Side-chain replacements in an antibody Fv against TsaE

The target was the tRNA threonylcarbamoyladenosine biosynthesis protein TsaE.

Target sequence: MKIYTYSEEETKILGKIIGEFIKSEGIKVVALYGEMGAGKTVLTKGIASAFGIDEKNIASSSFVIISHYPEHNFYHIDLYRIENITKEDMDLWDYFESGVCVIEWAEKLSELPEKTLKITIDLASENSRIFNLEF

Starting Fv, numbered sequentially along each chain: VH: QVQLVQSGAEVKKPGASVKVSCKASGYTFTGSSMNWMRQAPGQGLEWMGWIDNNMNIKKYADKFQGRVTFTLDTSISTAYMELSRLRSDDTAVYYCARLDAELEVIDYWGQGTLVTVSS VL: DVVMTQSPLSLPVTLGQPASISCRSSQSVVDKNGNTMLHWYLQKPGQSPQLLIYKVSNRFSGVPDRFSGSGSGTDFTLKISRVEAEDVGVYYCMQTGQSEVTFGQGTKLEIK

Structure prediction before any mutation:
């Protein structure tokens, strides 16, 4: 399924819709793929908002690898700076089973749970994005 | 005020290991990362890697992969770097340095720990 | 890895005169957020490195106005408008835009 957005505001709205969808379907893992500047963090802010998390509390810094929001058992994982980490070093599978995980730069992982919502983000123009959702 | 205080100088023989401590104060330890650098006498700076102070996530520079280990004791706001199978060319001053997540920069450094490896 | 090349490696300067240090990266140092992650440090004799400039041109807290940074693409410059005795030391550029953190070789600034 392909979805288009034409602004950051629209991408956040799409994120919120996706967040409500994963809550209703019991989906725990959302894997985000796309180039630098594609809008992965903007989409993550939208998804987190469906869980009542204020977007200003979602870190955009690439130096924050994992953020935990314990009231909602929500994890924001950003793998931008990780290249040689094995599953044993991060214990990511424990996170996948314990709460809802949104993973930026998911292409850095060789393996994901079977029930993963995969979202590929492409640039269509300077202000527009294409989201390809696979479940 | 941010302060990083490192353990004292060490003299080691080749083949041994060394563990350097870095005690942090003046900021929220579990909201940042700790970087490790070294500087051989008369030489430039070399990055060894970093550790996330909260989630036990580590990145080791390729050169040190397999010989260096970063650990934490969050109860005392302390980071550790252990370098094994020491060689004479591991003689250096070792630094810890904190990353400011908001500014996205390594801003404050420890005083350094001289490790001398001599046969 | 991104190779950071500084020039000059040795910089003798007369007190009160300007100084300029060049840093070139072998590839882009722009991170996922579009920030150019190029930073400058000063290591004074017998001291730990201290941050001067971050993200090309931002002066860190407490750094005097005589220090400025500029650059674009892969070419960056640190300038000191009027060198003072306390500016003696080794200057390093450093990048954090790519996978591994890398430093330039250092530029030793001395008063002649």

All structures and binding outcomes described here were computed, and none was measured.

The replacement VL V101F, in CDR-L3, was predicted to be strongly beneficial. The valine had made no steady contact with the target, whereas the phenylalanine packed against target F63, suggesting that the larger ring bridged a gap. Elsewhere, VH W50 gained contact with target R81 and the VH A101 backbone hydrogen-bonded to target S61, while VH I57 left target I66. This mutant became the parent sequence.

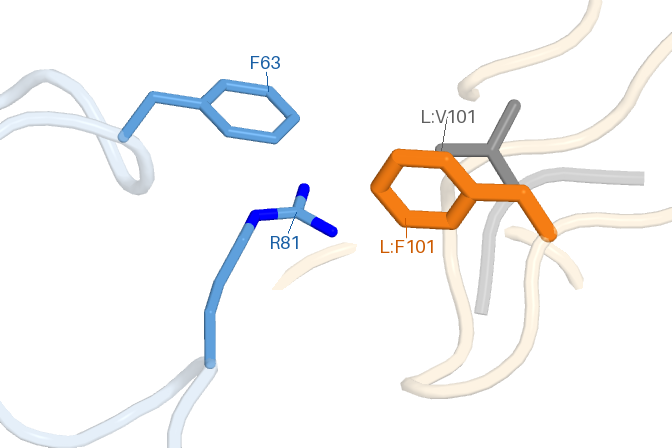
VL V101F is shown with the old side chain in gray, the new one in orange, and target F63 and R81 in blue. The close-ups each come from a single predicted structure, whose polar contacts are dashed; the text counts only contacts that most of the models share.

Predicted binding was greatly reduced by VH L99I/VL N33M, in CDR-H3 and CDR-L1. The leucine had rested against target F63, and the asparagine had hydrogen-bonded to the backbone of target S60. The mutant could not be placed reliably on the target. Methionine lacks the hydrogen-bonding amide and isoleucine branches closer to the backbone, so either replacement could have been responsible.

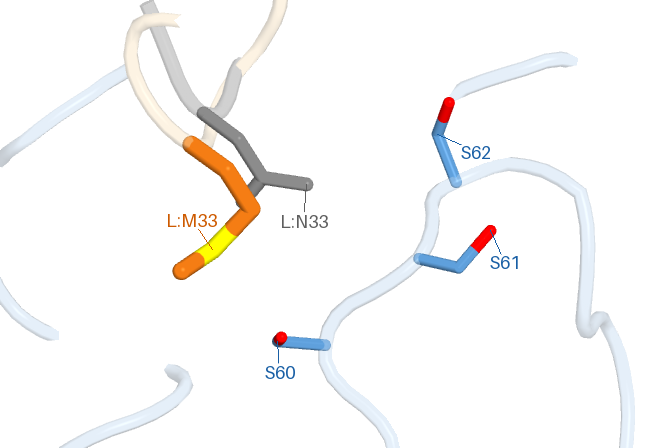
VL N33M is shown beside target S60, S61 and S62.

VL D31F, in CDR-L1, was predicted to be strongly deleterious. The aspartate had only grazed target M36, S62, Y80 and R81, yet with phenylalanine no dependable complex was obtained. A bulky nonpolar ring may have been a poor substitute for a small charged group here.

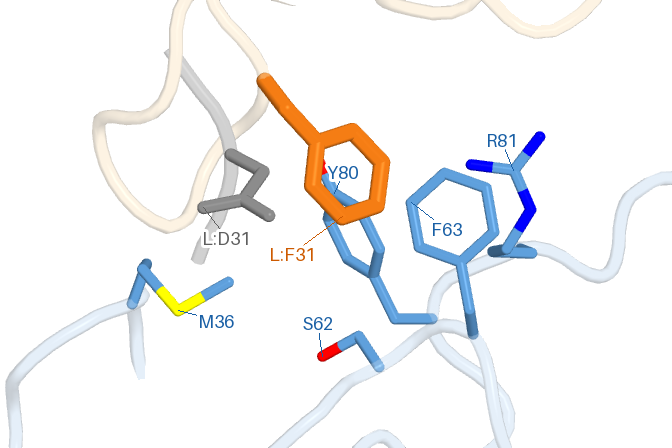
VL D31F is shown among target M36, S62, F63, Y80 and R81.

With VH A101F, in CDR-H3, predicted binding was improved. The alanine had offered only a backbone hydrogen bond to target S61, while the phenylalanine lay against target F63 and V64. Covering these hydrophobic side chains probably outweighed the contacts lost elsewhere, including a hydrogen bond from VH E104 to the target S62 backbone. The replacement was carried forward.

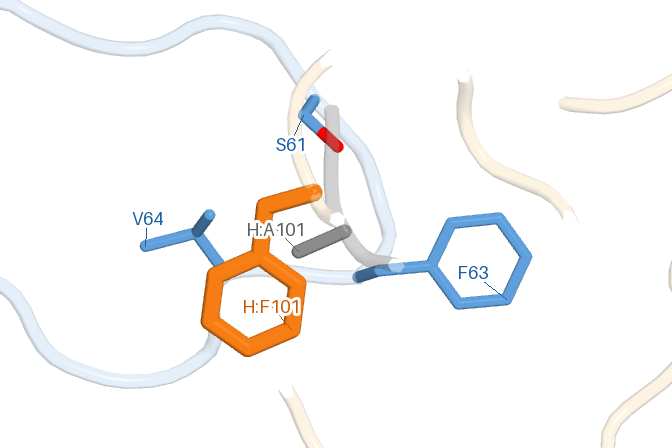
VH A101F is shown with target S61, F63 and V64.

The mutant VL D31G had greatly reduced predicted binding. Glycine still brushed target M36 and Y80 but no longer reached target S62 or R81, and neighboring VL K32 lost its packing with target M36. These modest changes did not readily explain so large an effect. Glycine may have made CDR-L1 too flexible to hold its shape.

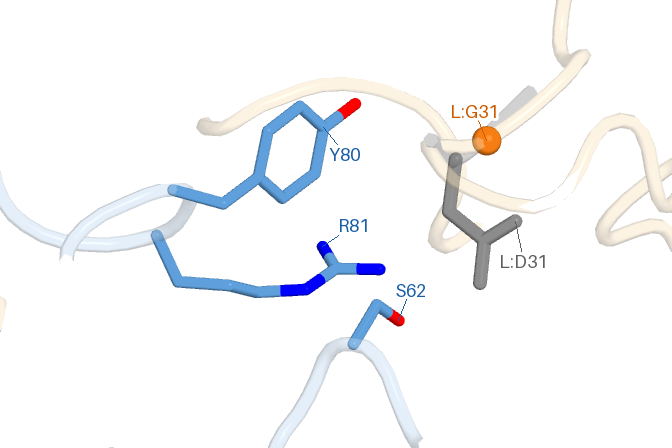
VL D31G is shown near target S62, Y80 and R81.

VH L99Q was predicted to be highly deleterious. Glutamine packed against target F63 as leucine had, although VL T96 lost contact with that ring and VL K32 with target M36. A polar amide was probably a poorer partner for the ring than leucine's hydrocarbon, and new hydrogen bonds elsewhere to target S62 and Y80 did not compensate.

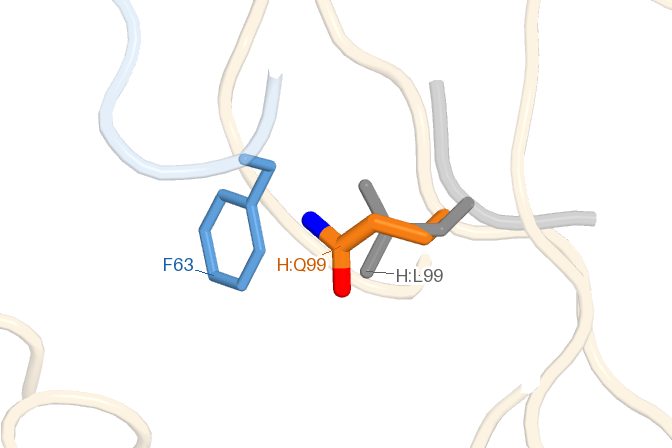
VH L99Q is shown next to target F63.

For VH F101D/VL K32W, predicted binding was sharply reduced. The phenylalanine had covered target F63 and V64. The CDR-L1 lysine had formed a salt bridge with target D78, packed against target M36, S62 and Y80, and made hydrogen bonds to target S60 and Y80. No trustworthy pose emerged for the mutant. Placing a charge at a hydrophobic patch and removing a salt bridge were both plausible causes.

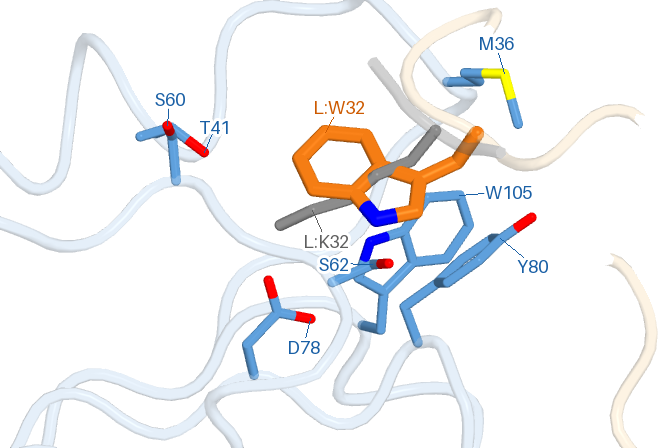
VL K32W is shown with target residues including M36, D78, Y80 and W105.

VH M55T/VL V30I, in CDR-H2 and CDR-L1, was predicted to be beneficial. Threonine kept the methionine's contact with target I66 but gave up target Y95. Isoleucine lightly touched target M36 as well as target Y80, which the valine had already brushed. Nearby, VH N54 gained a hydrogen bond to the target I66 backbone and VH D52 met target I65, so CDR-H2 may have settled more favorably. Neither replacement could be credited alone, and both entered the parent sequence.

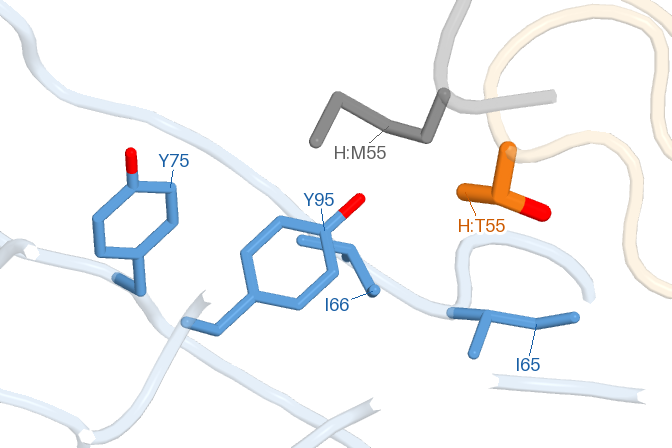
VH M55T is shown with target I65, I66, Y75 and Y95.

Predicted binding was reduced in the mutant VH T55M/VH F101Q. The restored methionine regained target Y95, while VH N54 lost its hydrogen bond to target I66. Glutamine retained the phenylalanine's contacts with target S61, F63 and V64 and added a hydrogen bond to the target F63 backbone. That extra bond apparently failed to offset the missing ring, the change in CDR-H2, or both.

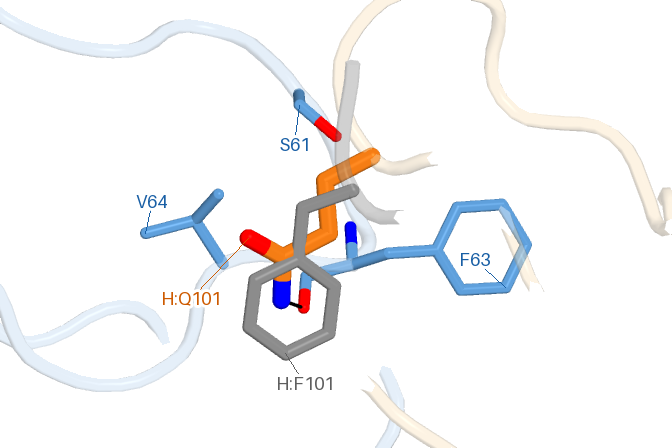
VH F101Q is shown beside target S61, F63 and V64.

The single replacement VL K32Y was predicted to be deleterious. Tyrosine kept the packing with target M36, S62 and Y80 and also reached target W105, but it met target D78 with a hydrogen bond in place of the salt bridge. VL D31 also lost its hydrogen bond to target S62. A complementary charge seemed to be worth more here than broader packing.

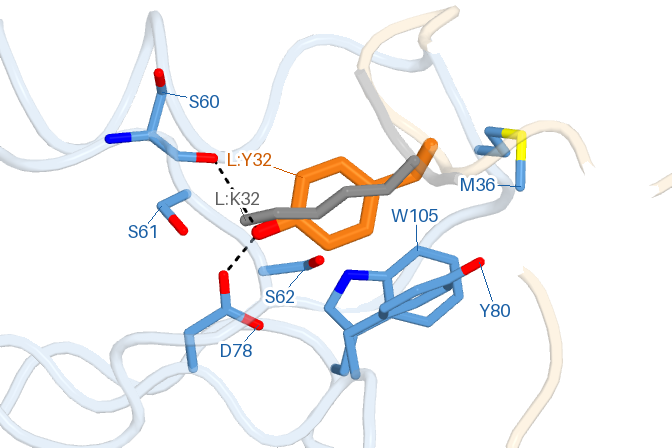
VL K32Y is shown with target residues including S62, D78, Y80 and W105.

VH D52Y/VH F101I, in CDR-H2 and CDR-H3, reduced predicted binding. Tyrosine kept the aspartate's contact with target I65, hydrogen-bonded to that residue's backbone and reached target V64. Isoleucine held target V64 but lost the phenylalanine's contacts with target F63 and S61. Uncovering target F63 may have been the cost, although VH N54 and VH T55 also lost target I66, and the two replacements could not be judged separately.

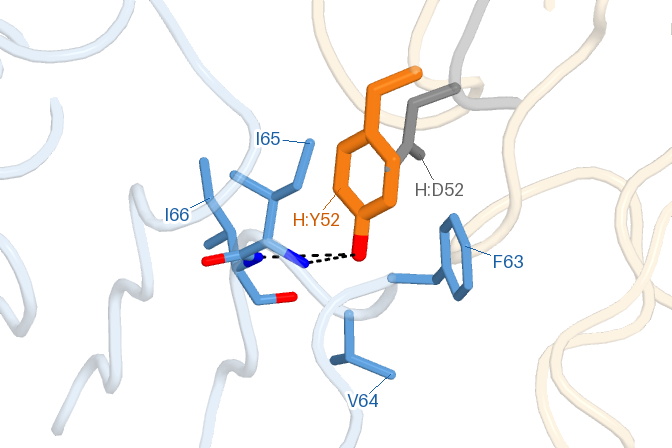
VH D52Y is shown along target F63, V64, I65 and I66.

The mutant VL I30L/VL K32Y was predicted to be deleterious. Leucine skimmed target Y80 but lost the isoleucine's faint contact with target M36, and tyrosine again exchanged the salt bridge to target D78 for a hydrogen bond. The result resembled that of VL K32Y alone, with no sign of rescue by the leucine.

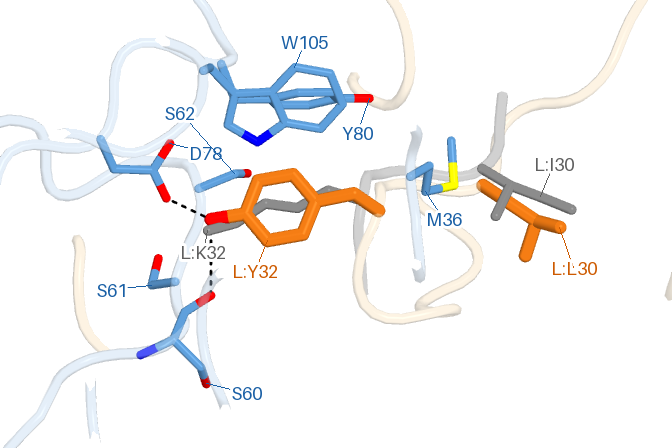
VL I30L/VL K32Y is shown with target residues including M36, D78 and Y80.

With VL D31Y, predicted binding was greatly reduced. In this parent sequence, the aspartate hydrogen-bonded to target S62 and packed against target S62 and Y80. Tyrosine bonded to the target S62 backbone and extended to target F63 and R81, but VL K32 and VL N33 lost their hydrogen bonds to target Y80 and S60, respectively. Taken with the phenylalanine and glycine mutants, this suggested that aspartate helped to position the rest of the loop.

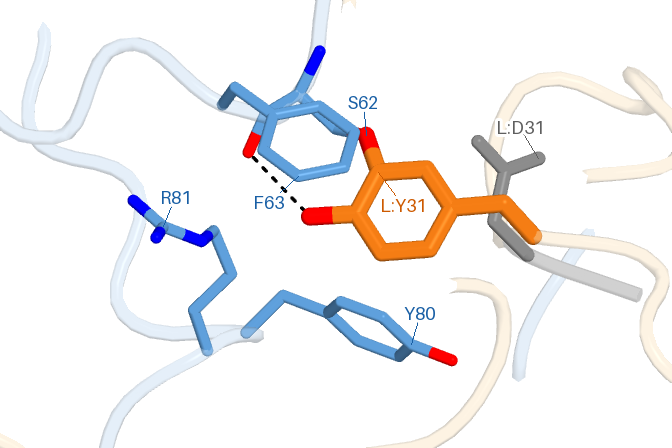
VL D31Y is shown among target S62, F63, Y80 and R81.

VL M37H, in CDR-L1, was predicted to be neutral. Methionine and histidine both lay against target F63, and no other contacts changed. Either a flexible thioether or a small aromatic ring seemed able to fill this space. The parent sequence kept its methionine.

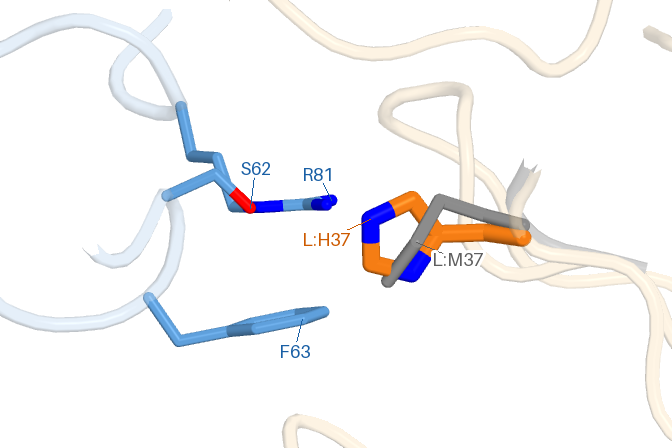
VL M37H is shown near target S62, F63 and R81.

VH E104Y/VL K32L was predicted to be severely deleterious. The CDR-H3 glutamate had hydrogen-bonded to target S61 and the target S62 backbone while touching target F63, and the lysine had paired with target D78. The mutant's placement was too uncertain to assign contacts. The loss of either set of polar interactions could have contributed.

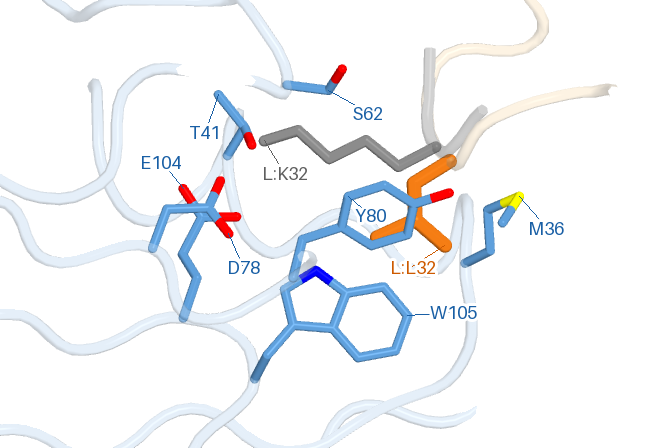
VL K32L is shown overlaid on the parent sequence's pose, with target residues including M36, D78, Y80 and W105.

Predicted binding was reduced by VL K32M. Methionine kept the backbone hydrogen bond to target Y80 and packed against target S62, D78, Y80 and W105, but it lost target M36 and could form no salt bridge. Because methionine resembles lysine in length and flexibility, this result supported the inference that the positive charge mattered.

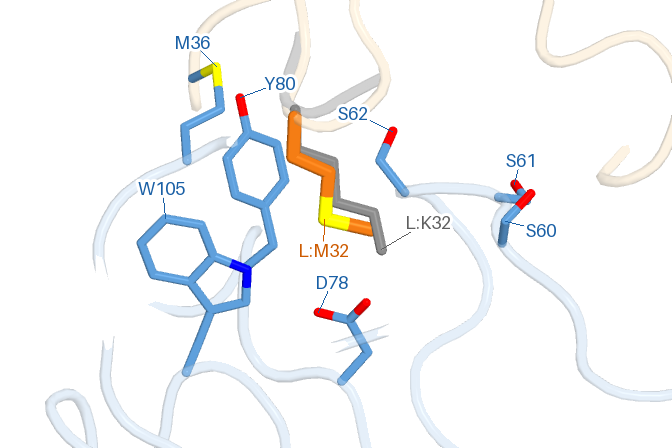
VL K32M is shown with target residues including S62, D78, Y80 and W105.

The best design overall combined VH M55T/VH A101F with VL V30I/VL V101F. Its interface was modelled with confidence, and its predicted binding was greatly improved over that of the starting Fv.

Final sequence: VH: QVQLVQSGAEVKKPGASVKVSCKASGYTFTGSSMNWMRQAPGQGLEWMGWIDNNTNIKKYADKFQGRVTFTLDTSISTAYMELSRLRSDDTAVYYCARLDFELEVIDYWGQGTLVTVSS VL: DVVMTQSPLSLPVTLGQPASISCRSSQSVIDKNGNTMLHWYLQKPGQSPQLLIYKVSNRFSGVPDRFSGSGSGTDFTLKISRVEAEDVGVYYCMQTGQSEFTFGQGTKLEIK

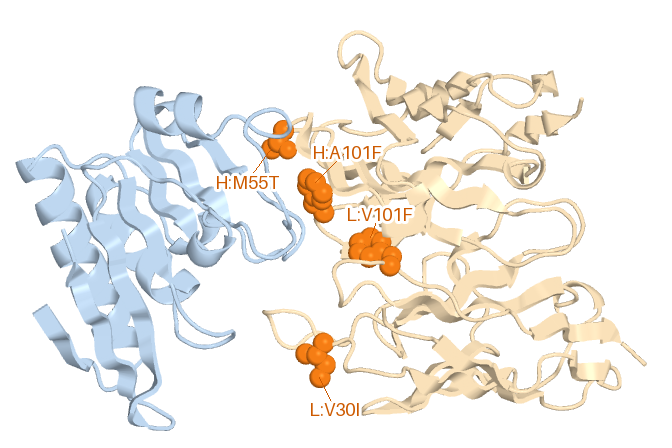
The whole final complex is shown with the target in pale blue, the binder in pale orange, and side chains that differ from the start as orange spheres.

Against TsaE, the predictions favored a binder that surrounded target F63 with hydrophobic side chains: phenylalanine at both VL 101 and VH 101, and leucine at VH 99, with methionine or histidine tolerated at VL 37. Beside this patch they favored lysine at VL 32, opposite target D78, and aspartate at VL 31, near target S62. VL N33 and VH E104 supplied hydrogen bonds along target S60 to S62, and CDR-H2, including VH T55, covered target I65 and I66, although none of these binder positions was varied alone. The predictions argued against glutamine at VH 99, glycine or aromatic rings at VL 31, and uncharged side chains at VL 32, even when the replacement touched more of the target.